The binder covers a largely helical, hydrophobic surface on a Pseudomonadota protein known as phage tail assembly chaperone protein E, or 41 or 14. Valine, leucine, alanine and glycine make up much of this patch, with polar residues around it.

The target, possibly one domain of the full protein: MSNETDNVITLENPITRGEQSITVITLMKPNAGTLRGVSLAAVANAEVDALIKVLPRITSPSLTEQEVSALDLVDMVALAGKVVGFLSPASAR

The starting design, an 84-residue minibinder: MTEEEAEIIRKAARKAAKKIEATPRMKREGNNLIAVFRERDGKEDGAANVIKKDGEFILVVLSYSKKLKKIIKEDMEEVVKELN

Co-folded model of the target and the binder:
């Protein structure tokens, strides 16, 4: 069970929800239900529209589509990296 | 990721930034190296994340412009393939 230990992203630009601020996001490994209505190829290619649909389903705390679409690219690409990493076939395991 | 590998990736990001007349801002977090590309006169941004996972380098490129995404991806893909 050795691995990259960390499915956690610290946002450079925290998300504000009223008086609360979301700084740390944990990503969960996607399953078939996660990808319902979303092209796997689009997610694997980090297409922005696909990420806006998938990220709410796998983030904790769960982000809204509006919050995902408002992310700075530095934070979006950090999250996308984790998602694409989950989808990468394990070539030797 | 080694510092040697990271510097190779930084050079690739600087080359891509130059091609699109952007200023790269880079951030390294462990096995991730992120580069954000902001055009001086444009409103379109790009970002790349190179991840080392299980001995393999993975490239993720984002942009709201398909043109910028293609340009950034083409330059950086060559370097990522060489690292693999």
């Amino acid at each position: 069970m050795s691995n990259e230990t960390d499915n956690v992203i610290t946002l450079e630009n925290p998300i504000t929800r009223g008086e609360q601020s979301i700084t740390v996001i944990t990503l969960m490994k996607p399953n078939a239900g996660t990808l319902r209505g979303v092209s796997l190829a689009a997610v694997a290619n980090a297409e922005v529209d696909a990420l806006i649909k998938v990220l709410p389903r796998i983030t904790s705390p769960s982000l809204t589509e509006q919050e995902v679409s408002a992310l700075d690219l530095v934070d979006m690409v950090a999250l996308a990296g984790k998602v694409v990493g989950f989808l990468s076939p394990a070539s030797a395991r | 990721m080694t510092e040697e590998e990271a510097e190779i990736i930084r050079k690739a990001a600087r080359k891509a930034a130059k091609k699109i007349e952007a200023t790269p801002r880079m951030k390294r977090e462990g096995n991730n190296l992120i580069a954000v590309f902001r055009e001086r006169d444009g409103k379109e941004d790009g970002a790349a994340n190179v991840i080392k996972k299980d001995g393999e380098f993975i490239l993720v490129v984002l942009s709201y412009s398909k043109k910028l995404k293609k340009i950034i991806k083409e330059d950086m893909e060559e370097v990522v393939k060489e690292l693999n």

The binder lays a sheet across the target helix that includes L73, V77 and G85, while its own second helix reaches target N45. All mutations are in the binder. The structures and the effects on binding are computed, and none has been tested by experiment.

## Variant 1

What happens when D45R reverses a charge in strand 3 and V79L enlarges a side chain in helix 2?

Predicted binding is improved, and this variant becomes the current lead. Binder R45 only grazes target L73, as the aspartate did, and position 79 has no lasting target contact either way. Elsewhere, binder K69 gains a hydrogen bond to the backbone of target A46. The benefit may be indirect, and neither mutation can be credited alone.

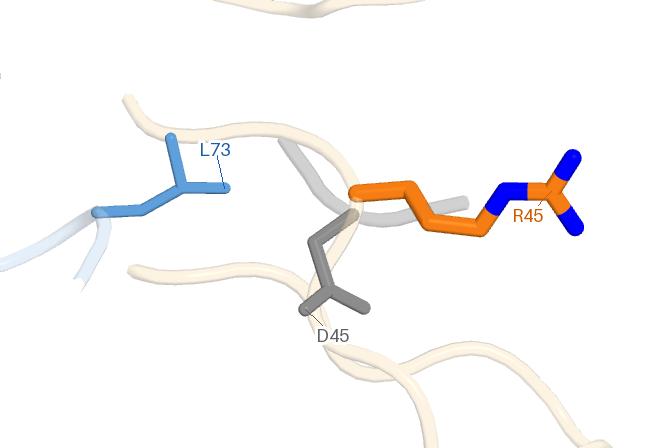
D45R beside target L73, with the old side chain in gray, the new one in orange and the target's residues in blue. In every panel, a dashed line is a polar contact in that particular model; the discussion ignores those that don't recur across predictions.

## Variant 2

Does moving a side-chain branch in strand 4, through I58L, matter?

The mutation is predicted to be neutral and is not kept. Isoleucine brushes target V84 and S88, while leucine brushes G85 and S88. Such marginal contact probably does little to distinguish two similar side chains.

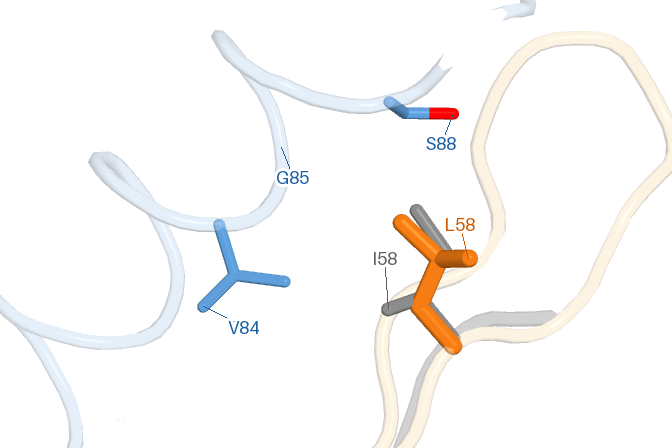
I58L with target V84, G85 and S88.

## Variant 3

How does the current lead respond to K27R in strand 1 together with I58Y?

The pair is predicted to destabilize the complex and is dropped. Binder K27 lies only loosely against target E12 and V74 in the current lead, whereas arginine rests on E12 and forms a salt bridge. The tyrosine settles against target S88. Binder E44 gains a hydrogen bond to the backbone of target L73 but also approaches target D72, so repulsion between the acids may offset the added contacts.

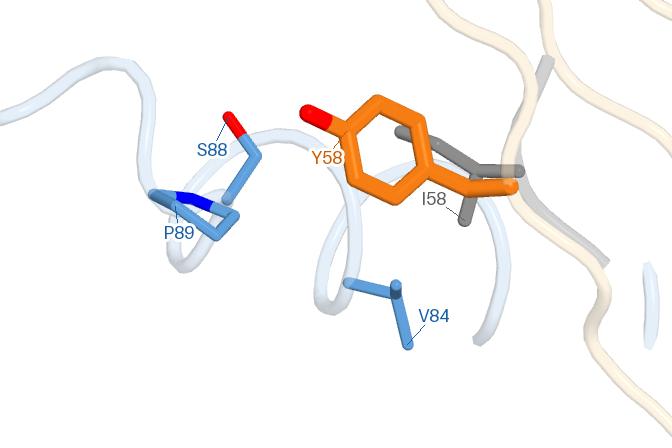
I58Y with target V84, S88 and P89.

## Variant 4

What follows from Y64Q in a loop and K69R in helix 2?

Predicted binding is unchanged, so the current lead stays. Glutamine gives up the tyrosine's packing against target V48 and L73. Arginine keeps the hydrogen bond to the backbone of target N45 but loses the one to A46. Binder D54 newly meets target A90, which may compensate, or the lost contacts may simply contribute little.

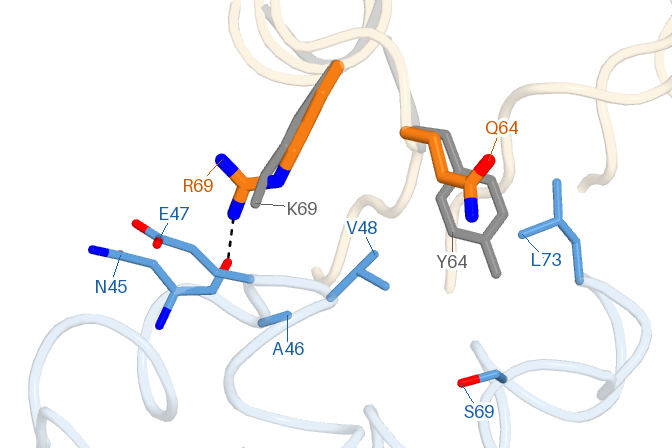
K69R and Y64Q with target N45, A46, V48 and L73.

## Variant 5

What is the effect of E39M in strand 2 combined with A48S in strand 3?

Together they are predicted to be beneficial, and both are carried forward. Position 39 makes no steady target contact, and serine, like alanine, only skims target V77. Elsewhere, binder Y64 gains a hydrogen bond to the backbone of target S69 and binder D54 meets target A90, while binder V60 leaves target A80. A subtle shift in how the sheet sits could be responsible.

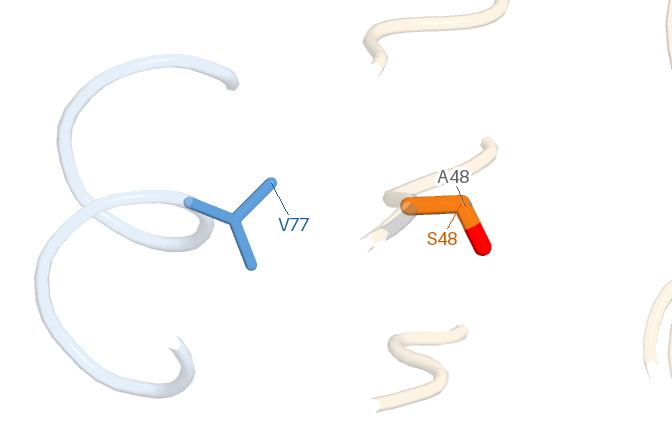
A48S next to target V77.

## Variant 6

How does a variant with the loop mutation E44L and the strand mutation S48Q fare?

Predicted binding is greatly reduced, and neither is kept. Before and after, binder positions 44 and 48 hardly reach target L73 and V77, respectively. The losses lie elsewhere: binder D54 leaves target A90, and binder Y64 and K69 lose their hydrogen bonds to target S69 and A46. Either mutation could be the cause.

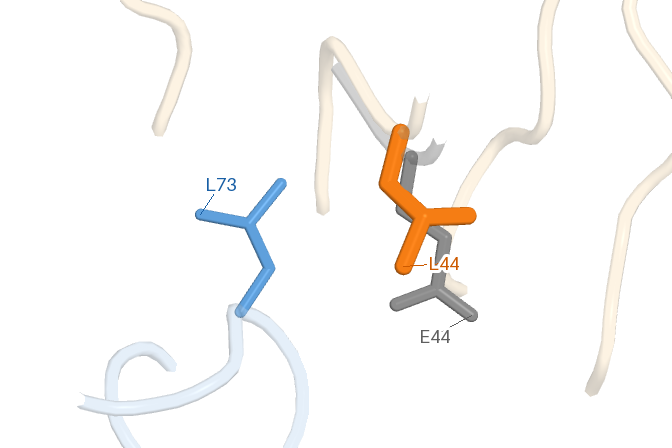
E44L next to target L73.

## Variant 7

What does adding a methyl group to strand 3, through G46A, do?

It is predicted to be neutral, leaving the current lead in place. Alanine, like glycine, makes only glancing contact with target L73. The hydrogen bond from binder Y64 to target S69 disappears, which suggests that it is not decisive by itself.

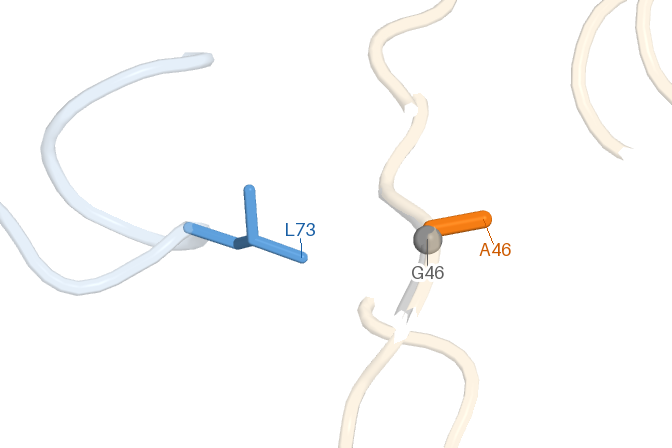
G46A beside target L73.

## Variant 8

What happens with E44L alone?

This mutation is predicted to be strongly deleterious and is discarded. Leucine nestles against target L73, which glutamate scarcely reached, and binder L62 joins it there. However, binder Y64 and K73 lose hydrogen bonds to target S69 and N45, respectively. E44L is thus enough to account for a loss like that of variant 6. A hydrophobic residue in this loop may pull the binder out of position, though the contacts do not fully explain so large an effect.

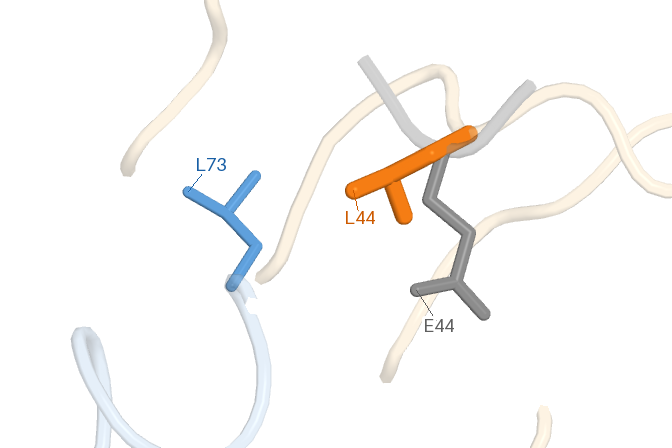
The single mutation E44L with target L73.

## Variant 9

What comes of placing I34E in strand 2 and S48P in strand 3?

They are predicted to destabilize the complex severely, so the current lead stands. Glutamate takes over the isoleucine's contacts with target V77 and A78, putting a charge against nonpolar side chains. Proline still only skims V77, but it lacks the backbone NH used in strand pairing. Either could be costly. Binder R25 gains a salt bridge to target D72, but binder E44 also nears that acid, and contacts with target A90 and S69 are lost.

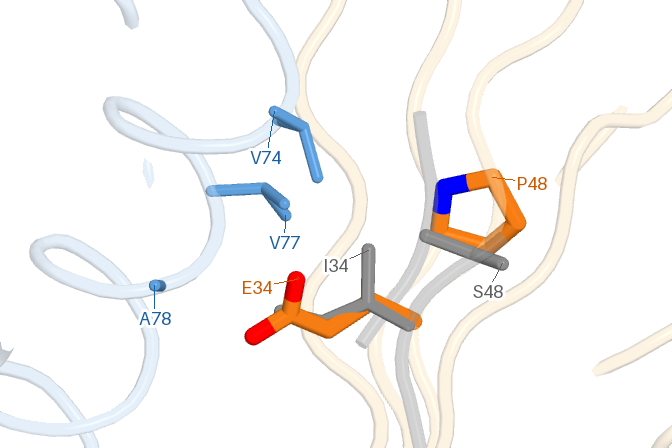
I34E and S48P with target V74, V77 and A78.

## Variant 10

How do A47L in strand 3 and Y64G in the loop affect the complex?

Predicted binding is sharply reduced, and the variant is set aside. In the current lead, binder A47 fits against target L73 and V77, while binder Y64 contacts target V48 and S69. The variant cannot be placed reliably on the target, so its contacts are unknown. Leucine may crowd the helix, and glycine may loosen the loop.

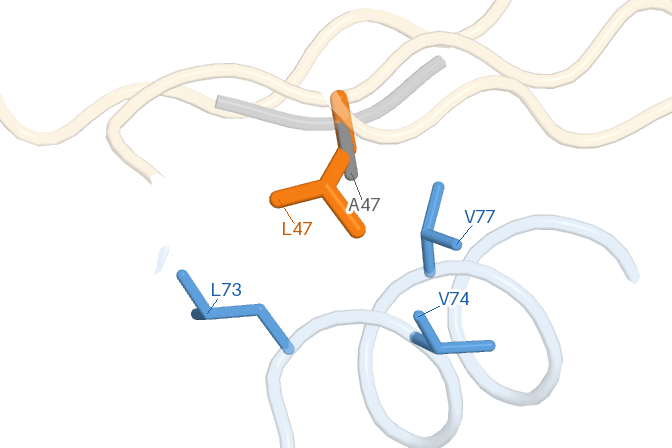
A47L with target L73, V74 and V77.

## Variant 11

What if R45D and S48A restore the starting residues at these strand 3 positions?

The reversal is predicted to be deleterious, so binder R45 and S48 stay. Their faint contacts with target L73 and V77 persist after mutation. Binder Y64 gains packing against target L73, but the hydrogen bonds to target S69 and A46 vanish. At least one of R45 and S48 therefore seems to help indirectly.

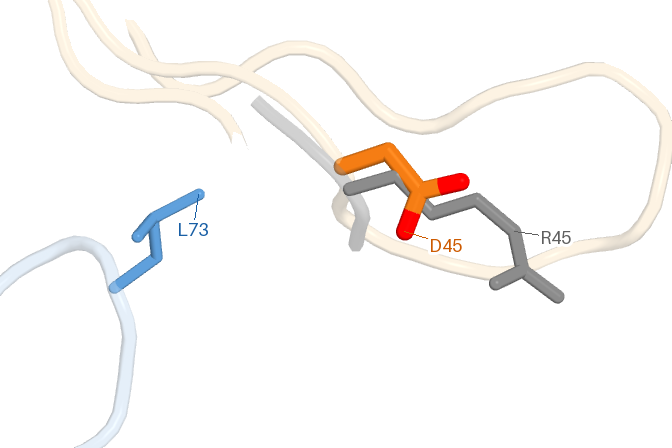
R45D beside target L73.

## Variant 12

What results from introducing tryptophans into strands 3 and 4, with N49W and V61W?

A large destabilization of the complex is predicted, and both are dropped. Binder N49 had rested on target V77 and hydrogen-bonded to its backbone, while binder V61 had only brushed target N45 and A46. No dependable arrangement emerges for the variant. Plausibly, the bulky rings keep the sheet from lying close to the helix or disturb the binder's fold.

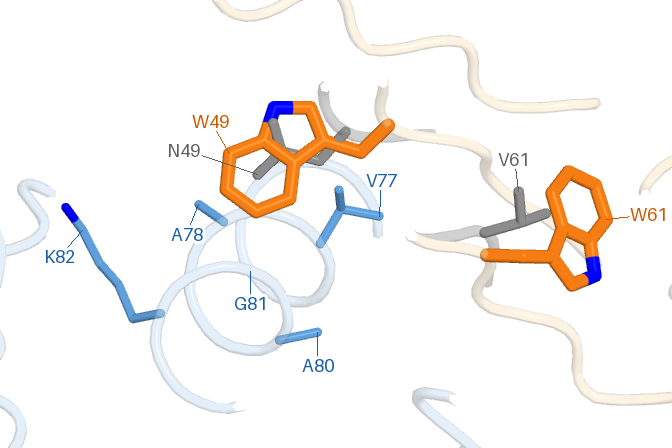
N49W and V61W with target V77, A78, A80, G81 and K82.

## Variant 13

How does V60L in strand 4 perform alongside K69H?

Predicted binding is reduced, and the current lead is retained. Leucine extends the valine's contact with target V84 to A46 and A80, but histidine loses the lysine's hydrogen bonds to the backbone of target N45 and A46. Binder K73 and Y64 also lose hydrogen bonds, and binder K53 no longer lies against target G85. Histidine may be too short, or leucine may wedge the surfaces apart.

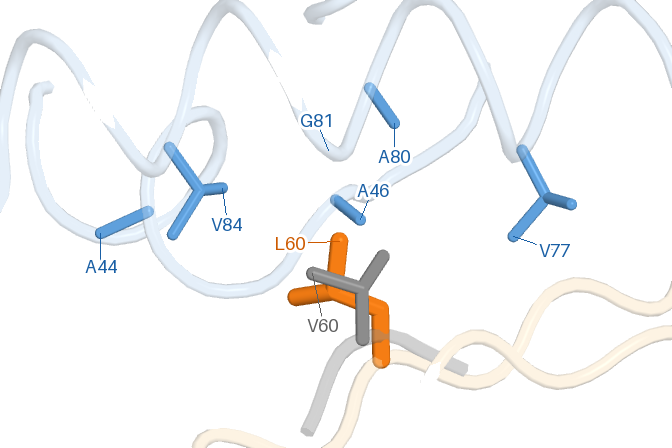
V60L with target A46, A80 and V84 among the surrounding residues.

## Variant 14

What does K69R do on its own?

Its predicted effect is neutral, and lysine stays. As in variant 4, arginine bonds to the backbone of target N45 but not A46. A long, positively charged donor that reaches N45 appears sufficient.

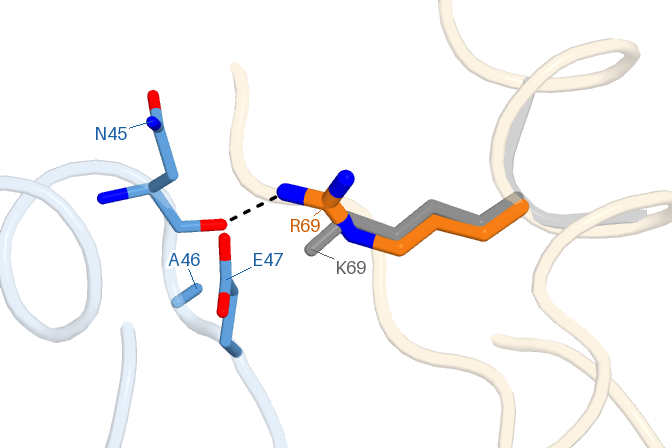
K69R with target N45, A46 and E47.

## Variant 15

What happens when L62V shortens a side chain in strand 4?

The mutation is predicted to stabilize the complex and joins the current lead. Leucine touched target A46, M76 and V77, whereas valine keeps only V77. In exchange, binder V60 regains target A80 and binder Y64 regains target L73. The smaller, beta-branched residue suits a strand and may let its neighbors settle closer.

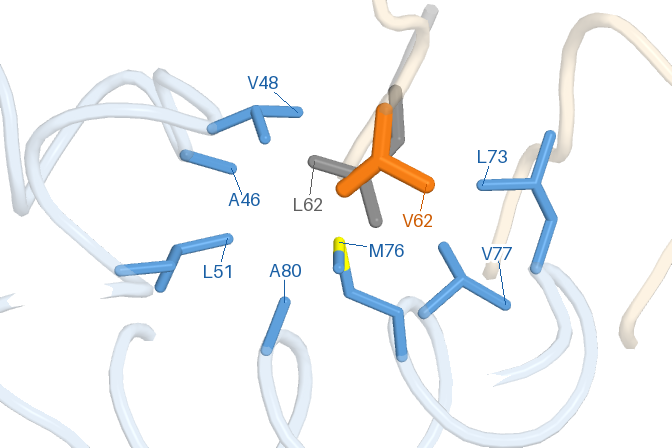
L62V with target A46, L73, M76, V77 and A80 among the surrounding residues.

## Variant 16

What is the result of removing a strand 3 side chain with K53G?

Predicted binding is unchanged, and the mutation is not adopted. Lysine lay against target G85 and hydrogen-bonded to its backbone, while glycine makes no lasting contact. Binder Y64 also leaves target L73. The lysine's bond may be worth little because water can replace it.

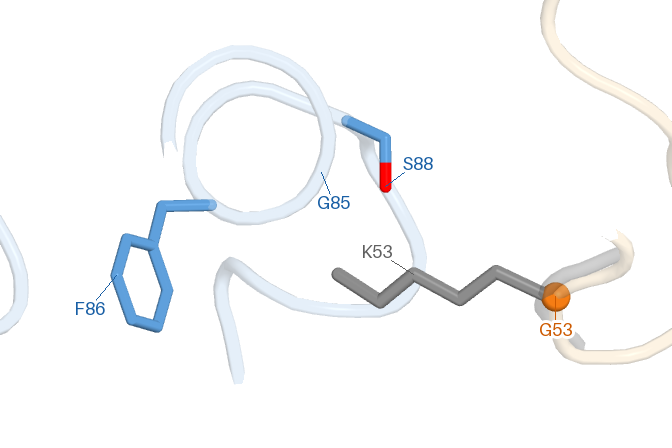
K53G with target G85, F86 and S88.

## The final design and the target's preferences

The best design is variant 15, which carries E39M, D45R, A48S, L62V and V79L. Its predicted binding is greatly improved over the start, and its interface is modeled with confidence.

Its sequence: MTEEEAEIIRKAARKAAKKIEATPRMKREGNNLIAVFRMRDGKERGASNVIKKDGEFILVVVSYSKKLKKIIKEDMEELVKELN

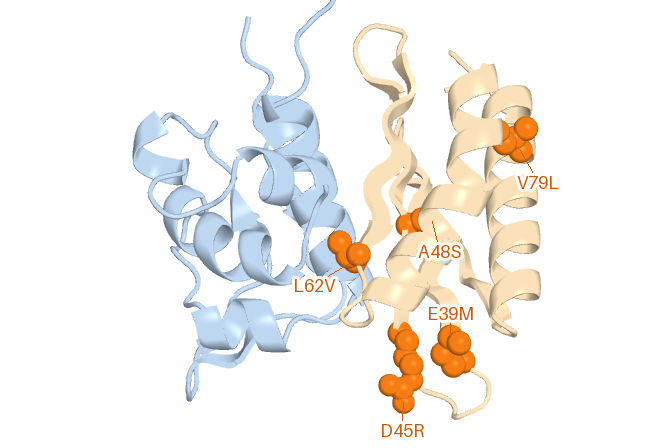
The final complex, with the target in pale blue, the binder in pale orange and side chains that differ from the start as orange spheres.

The predictions favor a sheet of compact, nonpolar side chains against the target helix. Binder I34, V36, A47, I51, V60 and V62 cover the target from L73 to V84, and binder N49 bonds to the backbone of target V77. Valine is favored over leucine at binder position 62, so more contact from one residue need not be better.

Around this core, the favored design pairs binder R25 and K27 with target E12, and binder K69 and K73 with target N45. Lysine or arginine serves at binder position 69, while the contacts of binder K53 and Y64 appear more dispensable. Binder E44 and the combination of R45 and S48 are favored despite little direct contact.

The clearest thing to avoid is leucine at binder position 44. On the evidence of paired mutations only, the predictions also disfavor a charge against the target's hydrophobic patch, proline in the sheet, histidine at binder position 69 and added bulk at binder positions 47, 49 and 60.